# Substitutions in a nanobody directed at a Shewanella glutathione S-transferase-like protein

A phenylalanine on a helix, lying between an aspartate-bearing loop and a proline-rich C-terminal tail, marked the nanobody's site on the glutathione S-transferase-like protein from Shewanella. All structures and binding changes described here were computational predictions, not observations.

Target sequence: MITLYGTPNTRSVRVLWALEETGIAYDYRKMDLKGGECRQAEYLAINPNGKVPALVDGDLTLLETNAICHYIAELGTDLLPNDIKARAKVRQWNDFALSELEVAPWMLLKNQLIYPSDERLAPEALRSTMVWESQRAQGILILALEHQDYLLPTGFSLADIHICVGLLMHFKTDLPLRPELLPYLKRCMSRPAIARLQAMGELPPLPL

Starting nanobody: EVQLVESGGGLVQAGGSLRLSCVASGITISGRVLAWYRQPPGNERDWVATILRSSTAYADSVKGRFTVSRDNAKNTLYLQMNSLEPEDTATYYCWDWISNIWGQGTLVTVSS

Predicted structure:
């Protein structure tokens, strides 16, 4: 039995997306972040960092969203190619999503909502740098998608989940999104798994 | 600190019009993804409309009758509701995606 600990409307949505794409049965425990549930002894025994998401499968406890998503993709079907070189490209895009694409919207979000007000960076200067970072990452994606529907030529994969969540974070933080990426994002967001997440209240319907 | 306050609800006859307002404080609505939801009596909260930059989307049940807009100078989100039907009776909520903050709601009752 897989148990996922998470919170709606967070970056953990990619774990739910992977679970819904694979059809793996799971128990979803919604955590009360505002009520401090992640700081209580019961949860800290599962995740000492007091953060979500966390996945439990028997005697395995996994932290870190990318590790969790990759585990789900290995258990299920159709999110990872069989070819080892193609799997390496999936890992490459997963790292790119976290380190190159998401850093800009994540820093802006933390500066707006998470940092104490007296620790926040000057908003205009931070935003200028984050726009620059984001535009470079998007340029790489545009080239990679020039002649194909998904990041891998074999079709939709875990790579697309990570990248699409990173692109959605751009709208959440009002970062400019290159229009060349909109058809790709719309394609991914039209998948049946997304409709199920929207019905669950995990993603809003978006006019893309 | 972040607050969304809806207003403009009330009793209206079928076929009538009403404009809801959602005034934001503690945030600037410019550039944000904002939405209207509604909760009919005894039912779950349903999505009504989303505004994302200059783009809008609507639930099929309200398309062509409702218009979402914003006034950045007044820090206010609007929902213009035309050709109201008894099925539109609900408490209407505005919602900000980045903060995940809801307003307290404003009741709209459409009488036959």
């Amino acid at each position: 039995m897989i148990t996922l600990y998470g919170t709606p409307n967070t970056r953990s949505v990619r774990v739910l997306w992977a679970l819904e794409e694979t059809g793996i049965a799971y128990d979803y425990r919604k955590m009360d972040l505002k009520g401090g549930e992640c700081r209580q002894a019961e949860y800290l025994a599962i995740n000492p960092n007091g953060k979500v998401p966390a996945l439990v499968d028997g005697d395995l406890t996994l932290l870190e969203t990318n590790a969790i998503c990759h585990y789900i993709a290995e258990l299920g079907t159709d999110l990872l190619p069989n070819d080892i070189k193609a799997r390496a490209k999936v890992r490459q895009w997963n790292d790119f999503a976290l380190s190159e694409l998401e850093v800009a919207p994540w820093m802006l979000l933390k500066n707006q909502l998470i940092y104490p007000s007296d620790e926040r960076l000057a908003p205009e200067a931070l935003r200028s740098t984050m726009v620059w970072e984001s535009q470079r990452a998007q340029g790489i994606l545009i080239l990679a998608l020039e002649h194909q529907d998904y990041l891998l030529p074999t079709g939709f994969s875990l790579a697309d989940i990570h990248i699409c969540v990173g692109l959605l974070m751009h709208f959440k933080t009002d970062l400019p999104l290159r229009p060349e990426l909109l058809p790709y994002l719309k394609r991914c967001m039209s998948r049946p798994a997304i409709a199920r997440l929207q019905a669950m209240g995990e993603l809003p319907p978006l006019p893309l | 600190e972040v607050q969304l306050v809806e207003s403009g609800g009330g009793l209206v006859q079928a076929g009538g019009s009403l404009r809801l307002s959602c005034v934001a404080s503690g945030i600037t609505i410019s550039g944000r993804v904002l939405a209207w939801y509604r909760q009919p009596p005894g039912n779950e909260r349903d999505w009504v409309a989303t505004i994302l930059r200059s783009s809008t989307a609507y639930a099929d049940s309200v398309k062509g009758r409702f218009t979402v807009s914003r006034d950045n100078a007044k820090n206010t989100l609007y929902l213009q509701m035309n050709s109201l039907e008894p099925e539109d009776t609900a408490t209407y909520y505005c919602w900000d995606w980045i903060s995940n903050i809801w307003g307290q709601g404003t009741l709209v009752t459409v009488s036959s």

Residues are numbered sequentially along each chain, not by an antibody scheme. The nanobody's CDR2 spanned target Phe171, Asp174 and the tail around Pro207, while CDR3 reached target Asn9, Leu113, Lys172 and Pro204. Each variant was made from, and compared with, the best design so far, termed the baseline. All substitutions were in the nanobody.

## Thr50 to Ser and Arg53 to Gly

In CDR2, Thr50 hydrogen-bonded to the backbone of target Pro205 and rested on Pro207. Arg53 lay against target Phe171, formed a salt bridge with Asp174 and bonded to the Leu175 backbone. Predicted affinity fell sharply when both were replaced. No reliable pose emerged; losing the arginine's interactions was a plausible cause, though not an isolated one.

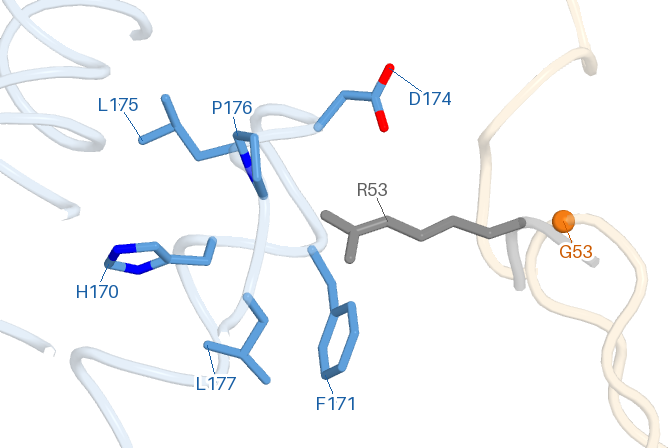
Arg53 to Gly, with the old side chain gray, the new residue orange and target residues, including Phe171, Asp174 and Leu175, blue. These views use one predicted model apiece and draw its polar contacts as dashes; a bond that most other predictions lack is treated as absent in the text.

## Thr50 to Ile and Ser99 to Ile

Thr50 bonded to the target's tail, while Ser99 in CDR3 grazed target Leu113. The pair was expected to reduce affinity. Ile99 settled against Leu113, but Ile50, lacking a hydroxyl, lost the Pro205 bond, and Arg53 left target Phe171 and Leu175 and approached the like-charged Arg127. Disruption of CDR2 may have outweighed the added packing.

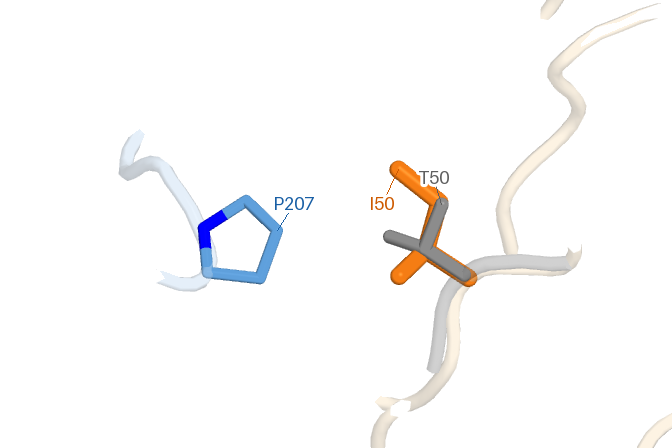
Thr50 to Ile beside target Pro207, with the old binder superimposed on the new pose.

## Ser55 to Lys and Asn100 to Asp

Ser55 in CDR2 rested on target Pro207, and Asn100 in CDR3 only brushed target Asn9. Predicted affinity rose markedly, and this variant became the baseline. Lys55 lay along target Pro207 and Leu208 and hydrogen-bonded to the Leu208 backbone, despite the nearby positive charge of Lys186. Asp100 made a salt bridge and a backbone hydrogen bond with target Lys34. Either new attachment, or both, could have supplied the gain.

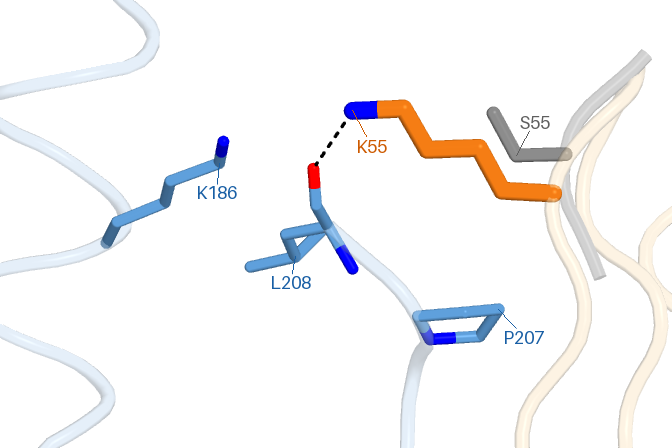
Ser55 to Lys with target Lys186, Pro207 and Leu208.

## Ser99 to Gln

Ser99 made only glancing contact with target Lys34 and Leu113. Glutamine was predicted to be damaging. It packed against Leu113, and Asp100 gained a hydrogen bond to target Asn9, but Trp97 lost its backbone bond to Asn9 and Ile98 left target Thr173. The longer side chain probably displaced its CDR3 neighbours.

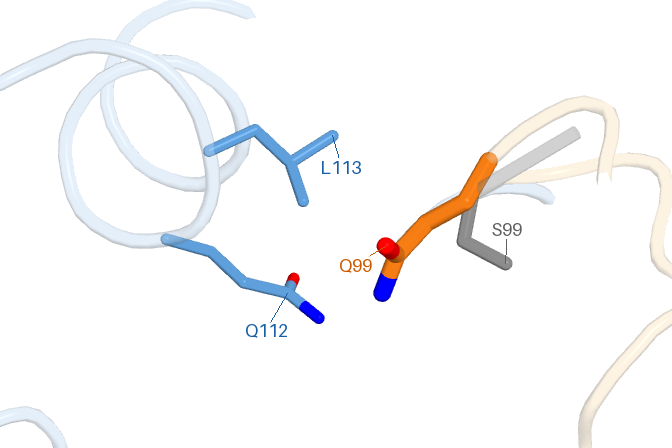
Ser99 to Gln near target Gln112 and Leu113.

## Gly31 to Arg and Trp95 to Ile

Gly31 in CDR1 skimmed target Phe171 and Asp174, and Trp95 in CDR3 covered target Pro204. Together the substitutions were expected to reduce affinity greatly. The complex could not be modelled with confidence. Aromatic rings stack well on proline, so losing the tryptophan may have mattered, as may crowding by the arginine.

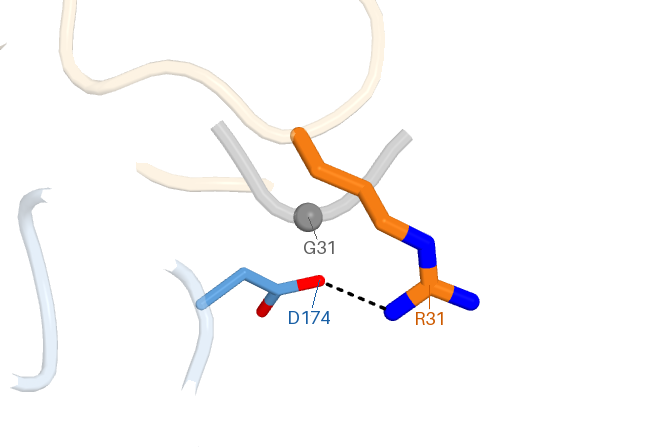
Gly31 to Arg beside target Asp174.

## Gly31 to Leu and Thr50 to Tyr

Gly31 sat at the fringe of target Phe171 and Asp174, while Thr50 engaged target Pro205 and Pro207. A steep fall in predicted affinity followed, with no dependable pose. Both substitutions added bulk, and tyrosine was probably too long to reproduce the threonine's hydrogen bond.

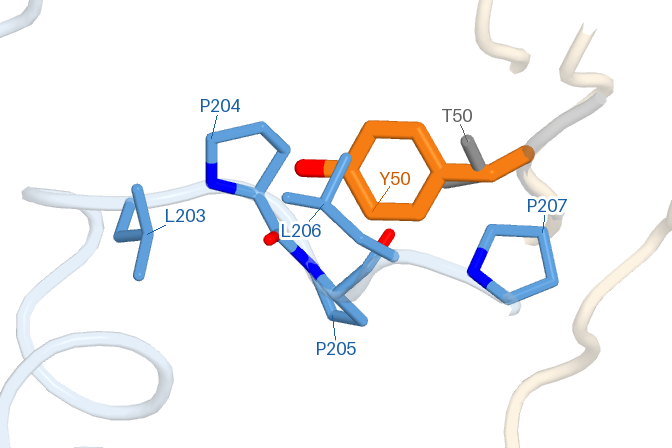
Thr50 to Tyr, laid onto the earlier design's pose, with target Leu203 through Pro207.

## Ser30 to Ile and Gly31 to Ser

Both CDR1 residues lightly touched target Asp174, and Gly31 also grazed Phe171. Predicted affinity fell. Ser31 packed against Asp174, whereas Ile30 found no steady partner. These small contact changes did not clearly explain the loss.

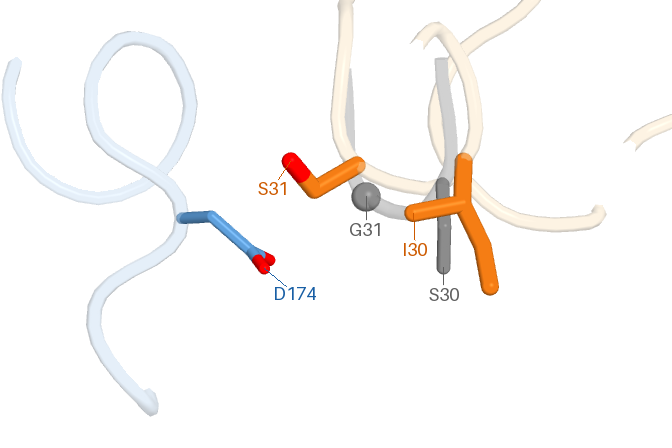
Ser30 to Ile and Gly31 to Ser with target Asp174.

## Val33 to Met

Val33 in CDR1 sat against target Phe171. This single substitution was predicted to be severely damaging. No trustworthy pose remained, suggesting that the space beside the ring suited a compact, branched side chain but could not hold the longer methionine.

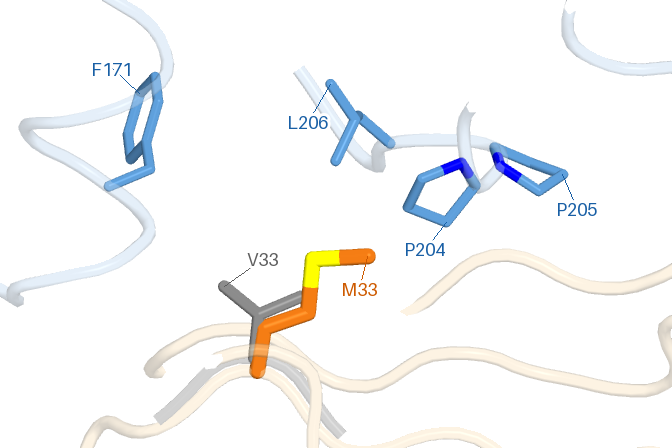
Val33 to Met among target Phe171, Pro204, Pro205 and Leu206.

## Gly31 to Ser and Trp97 to Glu

Gly31 barely reached target Phe171 and Asp174, whereas Trp97 hydrogen-bonded to target Asn9 and lay against Lys172, Pro204 and Leu206. Predicted affinity fell heavily, and the nanobody could not be placed reliably. Glutamate probably could not replace a broad ring on this largely nonpolar surface, although the serine may also have contributed.

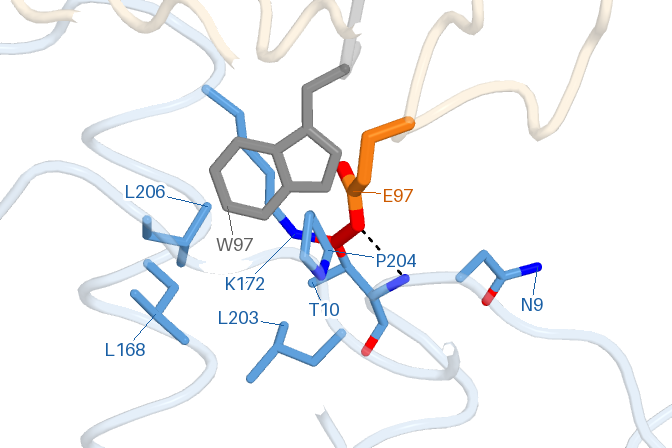
Trp97 to Glu with target residues including Asn9, Lys172, Pro204 and Leu206.

## Lys55 to Val

Lys55 ran along target Pro207 and Leu208, near Lys186, and bonded to the Leu208 backbone. Valine was expected to reduce affinity substantially. It kept only the Pro207 contact, and Leu52 came away from target Leu206. Polar contact with the end of the tail apparently mattered more than relief from charge repulsion.

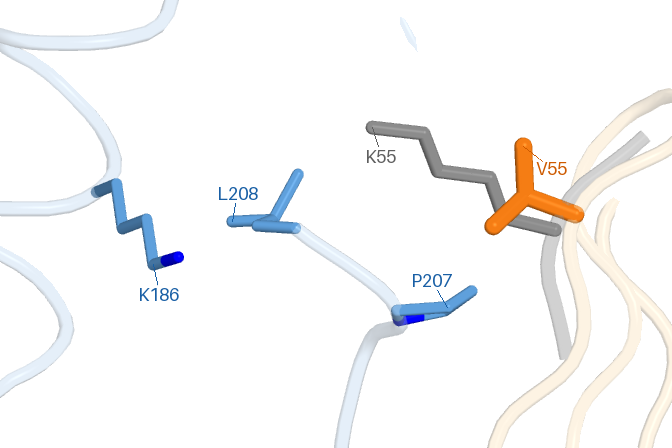
Lys55 to Val with target Lys186, Pro207 and Leu208.

## Ile98 to Leu

Ile98 in CDR3 contacted target Lys172 and Thr173. The substitution was predicted to be advantageous and was carried into the baseline. Leu98 retained Lys172 and reached target Leu109 and Leu113, while Arg32 in CDR1 gained a hydrogen bond to target Gln112. Branching one carbon farther from the backbone probably fitted this hydrophobic helix face better.

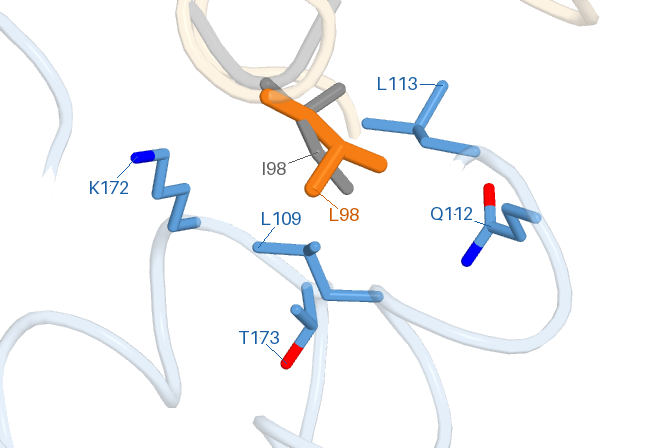
Ile98 to Leu among target Leu109, Gln112, Leu113, Lys172 and Thr173.

## Gly31 to Ala

Gly31 remained in marginal contact with target Phe171 and Asp174. Alanine was predicted to be tolerated, with essentially no change, and was not carried forward. Its methyl group met Asp174, suggesting room for a small side chain but little reward.

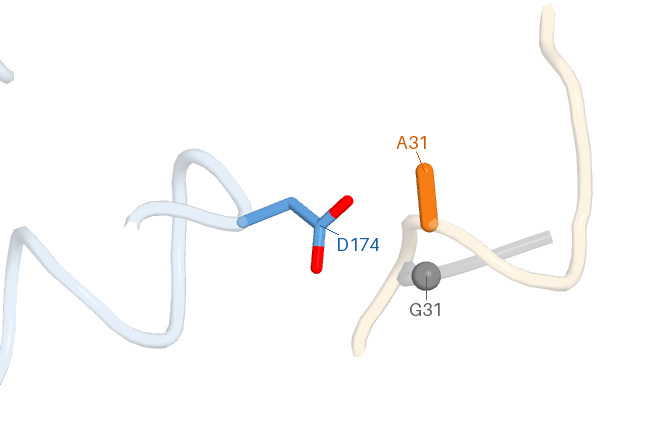
Gly31 to Ala beside target Asp174.

## Gly31 to Leu and Leu98 to Pro

Gly31 bordered target Phe171 and Asp174, and Leu98 bridged target Leu109, Leu113 and Lys172. This combination was predicted to be highly damaging. Pro98 kept only Lys172. Leu31 pressed against Asp174, and Arg53 exchanged its salt bridge there for hydrogen bonds to the backbone of target His170 and Thr173. Either disturbance could have been costly.

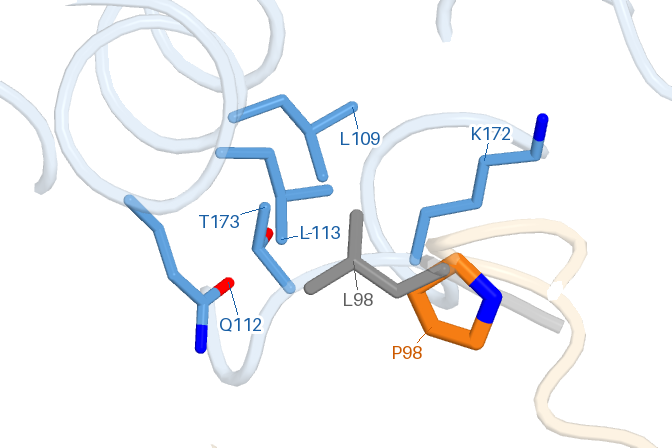
Leu98 to Pro with target residues including Leu109, Leu113 and Lys172.

## Leu52 to Ser and Arg53 to Leu

Leu52 in CDR2 nestled among target Phe171, Leu206 and Pro207, while Arg53 engaged target Phe171, Asp174 and Leu175. Predicted affinity fell far below the baseline. Ser52 scarcely reached Phe171, Leu53 only grazed Asp174, and Thr50 and Lys55 lost their hydrogen bonds to the tail. Trp97 gained contact with Phe171, but CDR2 as a whole seemed to have loosened.

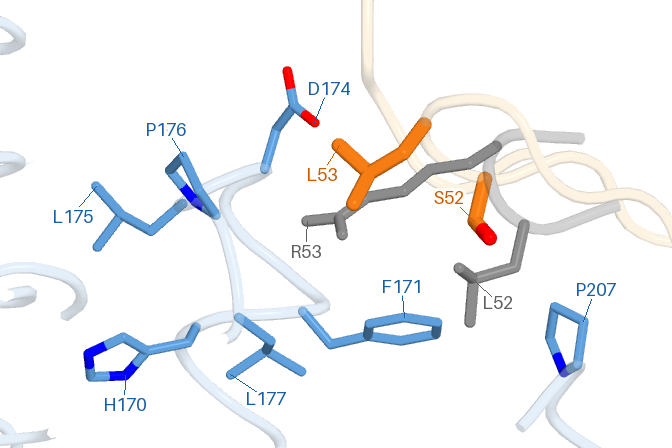
Leu52 to Ser and Arg53 to Leu with target residues including Phe171, Asp174 and Pro207.

## Leu52 to Lys and Leu98 to Thr

Both leucines occupied hydrophobic patches, Leu52 at target Phe171, Leu206 and Pro207, and Leu98 at target Leu109 and Leu113, beside Lys172. The variant was expected to reduce affinity. Lys52 stayed on Phe171, bonded to its backbone and paired with target Asp174, while Thr98 bonded to the Lys172 backbone. These polar gains apparently did not repay their lost packing on the tail and helix, or the departure of Arg53 from target Phe171 and Leu175.

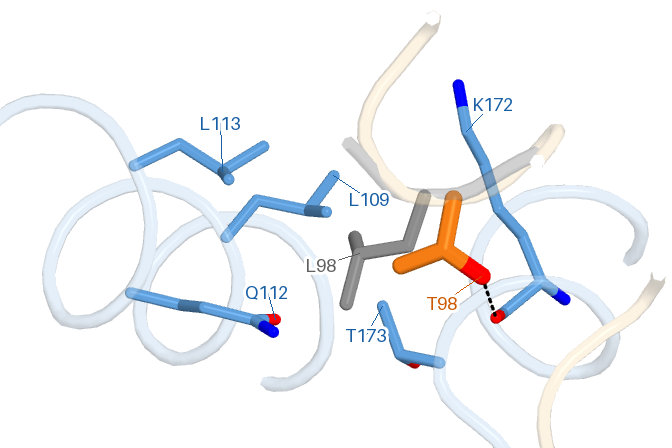
Leu98 to Thr with target residues including Leu109, Leu113 and Lys172.

## Leu98 to Pro

Leu98, in contact with target Leu109, Leu113 and Lys172, was now replaced alone. Predicted affinity fell sharply. Proline again lost both target leucines and may also have constrained the loop. It was therefore sufficient for a large predicted loss without any change at Gly31.

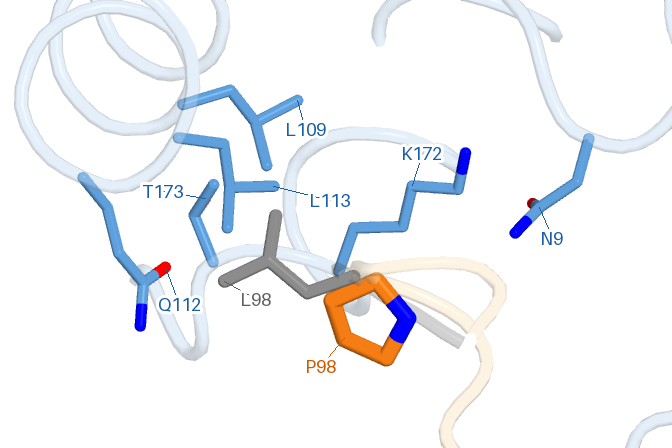
Leu98 to Pro with target residues including Asn9, Leu109, Leu113 and Lys172.

## Lys55 to Asn and Ser99 to Gly

Lys55 rested on target Pro207 and bonded to the Leu208 backbone near Lys186; in this baseline, Ser99 lay against target Leu113. The pair was predicted to be tolerated without benefit, and the baseline stood. Asn55 packed against Pro207 and bonded to its backbone, while Gly99 brushed target Lys34 and Leu113. Unlike valine, asparagine preserved a hydrogen bond to the tail, which may explain the difference.

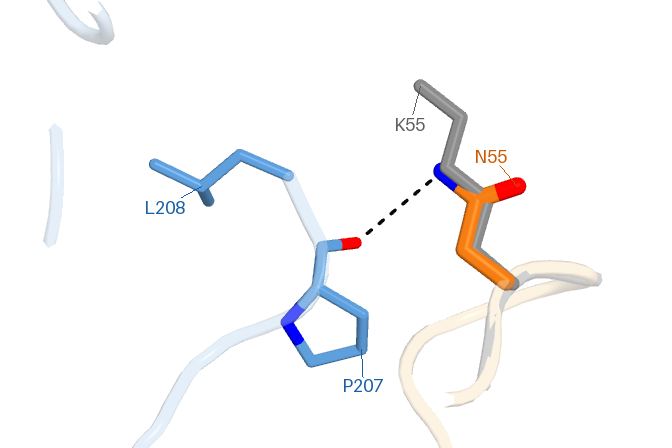
Lys55 to Asn beside target Pro207 and Leu208.

## Arg32 to Met and Leu98 to Phe

Arg32 hydrogen-bonded to target Gln112, and Leu98 touched target Leu109, Leu113 and Lys172. Predicted affinity was about unchanged, and neither substitution was kept. Met32 lost the bond and only skimmed target Lys172 through Asp174, while Phe98 covered target Leu109, Gln112, Leu113 and Thr173. The ring's packing may have offset the missing bond, or both changes may have been neutral.

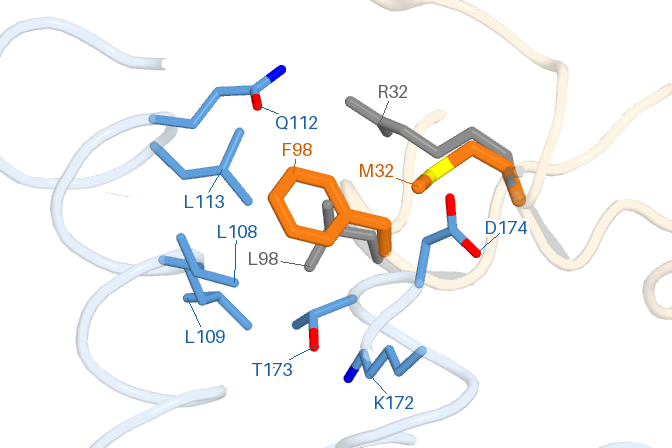
Arg32 to Met and Leu98 to Phe with target residues including Leu109, Gln112, Leu113 and Thr173.

## Final design: Ser55 to Lys, Ile98 to Leu and Asn100 to Asp

The best design carried these three substitutions, which together were expected to enhance affinity greatly over the starting nanobody. Its interface was modelled with confidence.

Final nanobody: EVQLVESGGGLVQAGGSLRLSCVASGITISGRVLAWYRQPPGNERDWVATILRSKTAYADSVKGRFTVSRDNAKNTLYLQMNSLEPEDTATYYCWDWLSDIWGQGTLVTVSS

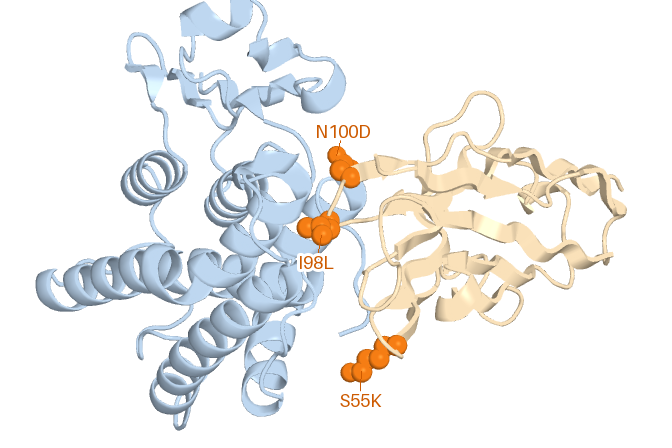
The final complex, with the target pale blue, the nanobody pale orange and side chains differing from the start as orange spheres.

The predictions favored a binder that surrounded target Phe171 with close-fitting nonpolar side chains and hydrogen-bonded to the backbone of the tail. Compact Val33 and Leu52 supplied the packing, and Arg53 added a salt bridge to target Asp174. Along the tail, the favored residues were the small, hydroxyl-bearing Thr50 and a donor with sufficient reach at position 55, lysine or possibly asparagine.

In CDR3, the predictions favored Trp95 and Trp97 over target Pro204, and a hydrophobic residue at position 98 able to reach target Leu109 and Leu113, namely leucine or perhaps phenylalanine. Asp100 was retained beside target Lys34, although its salt bridge was absent from the final model. Evidence for positions 50, 52, 53, 95, 97 and 100 came only from paired substitutions.

The clearest substitutions to avoid were methionine at position 33, valine at 55, proline at 98 and glutamine at 99. Positions 31 and 99 appeared safest when small, and new contacts generally brought no predicted benefit when they cost the established packing around Phe171 and the tail.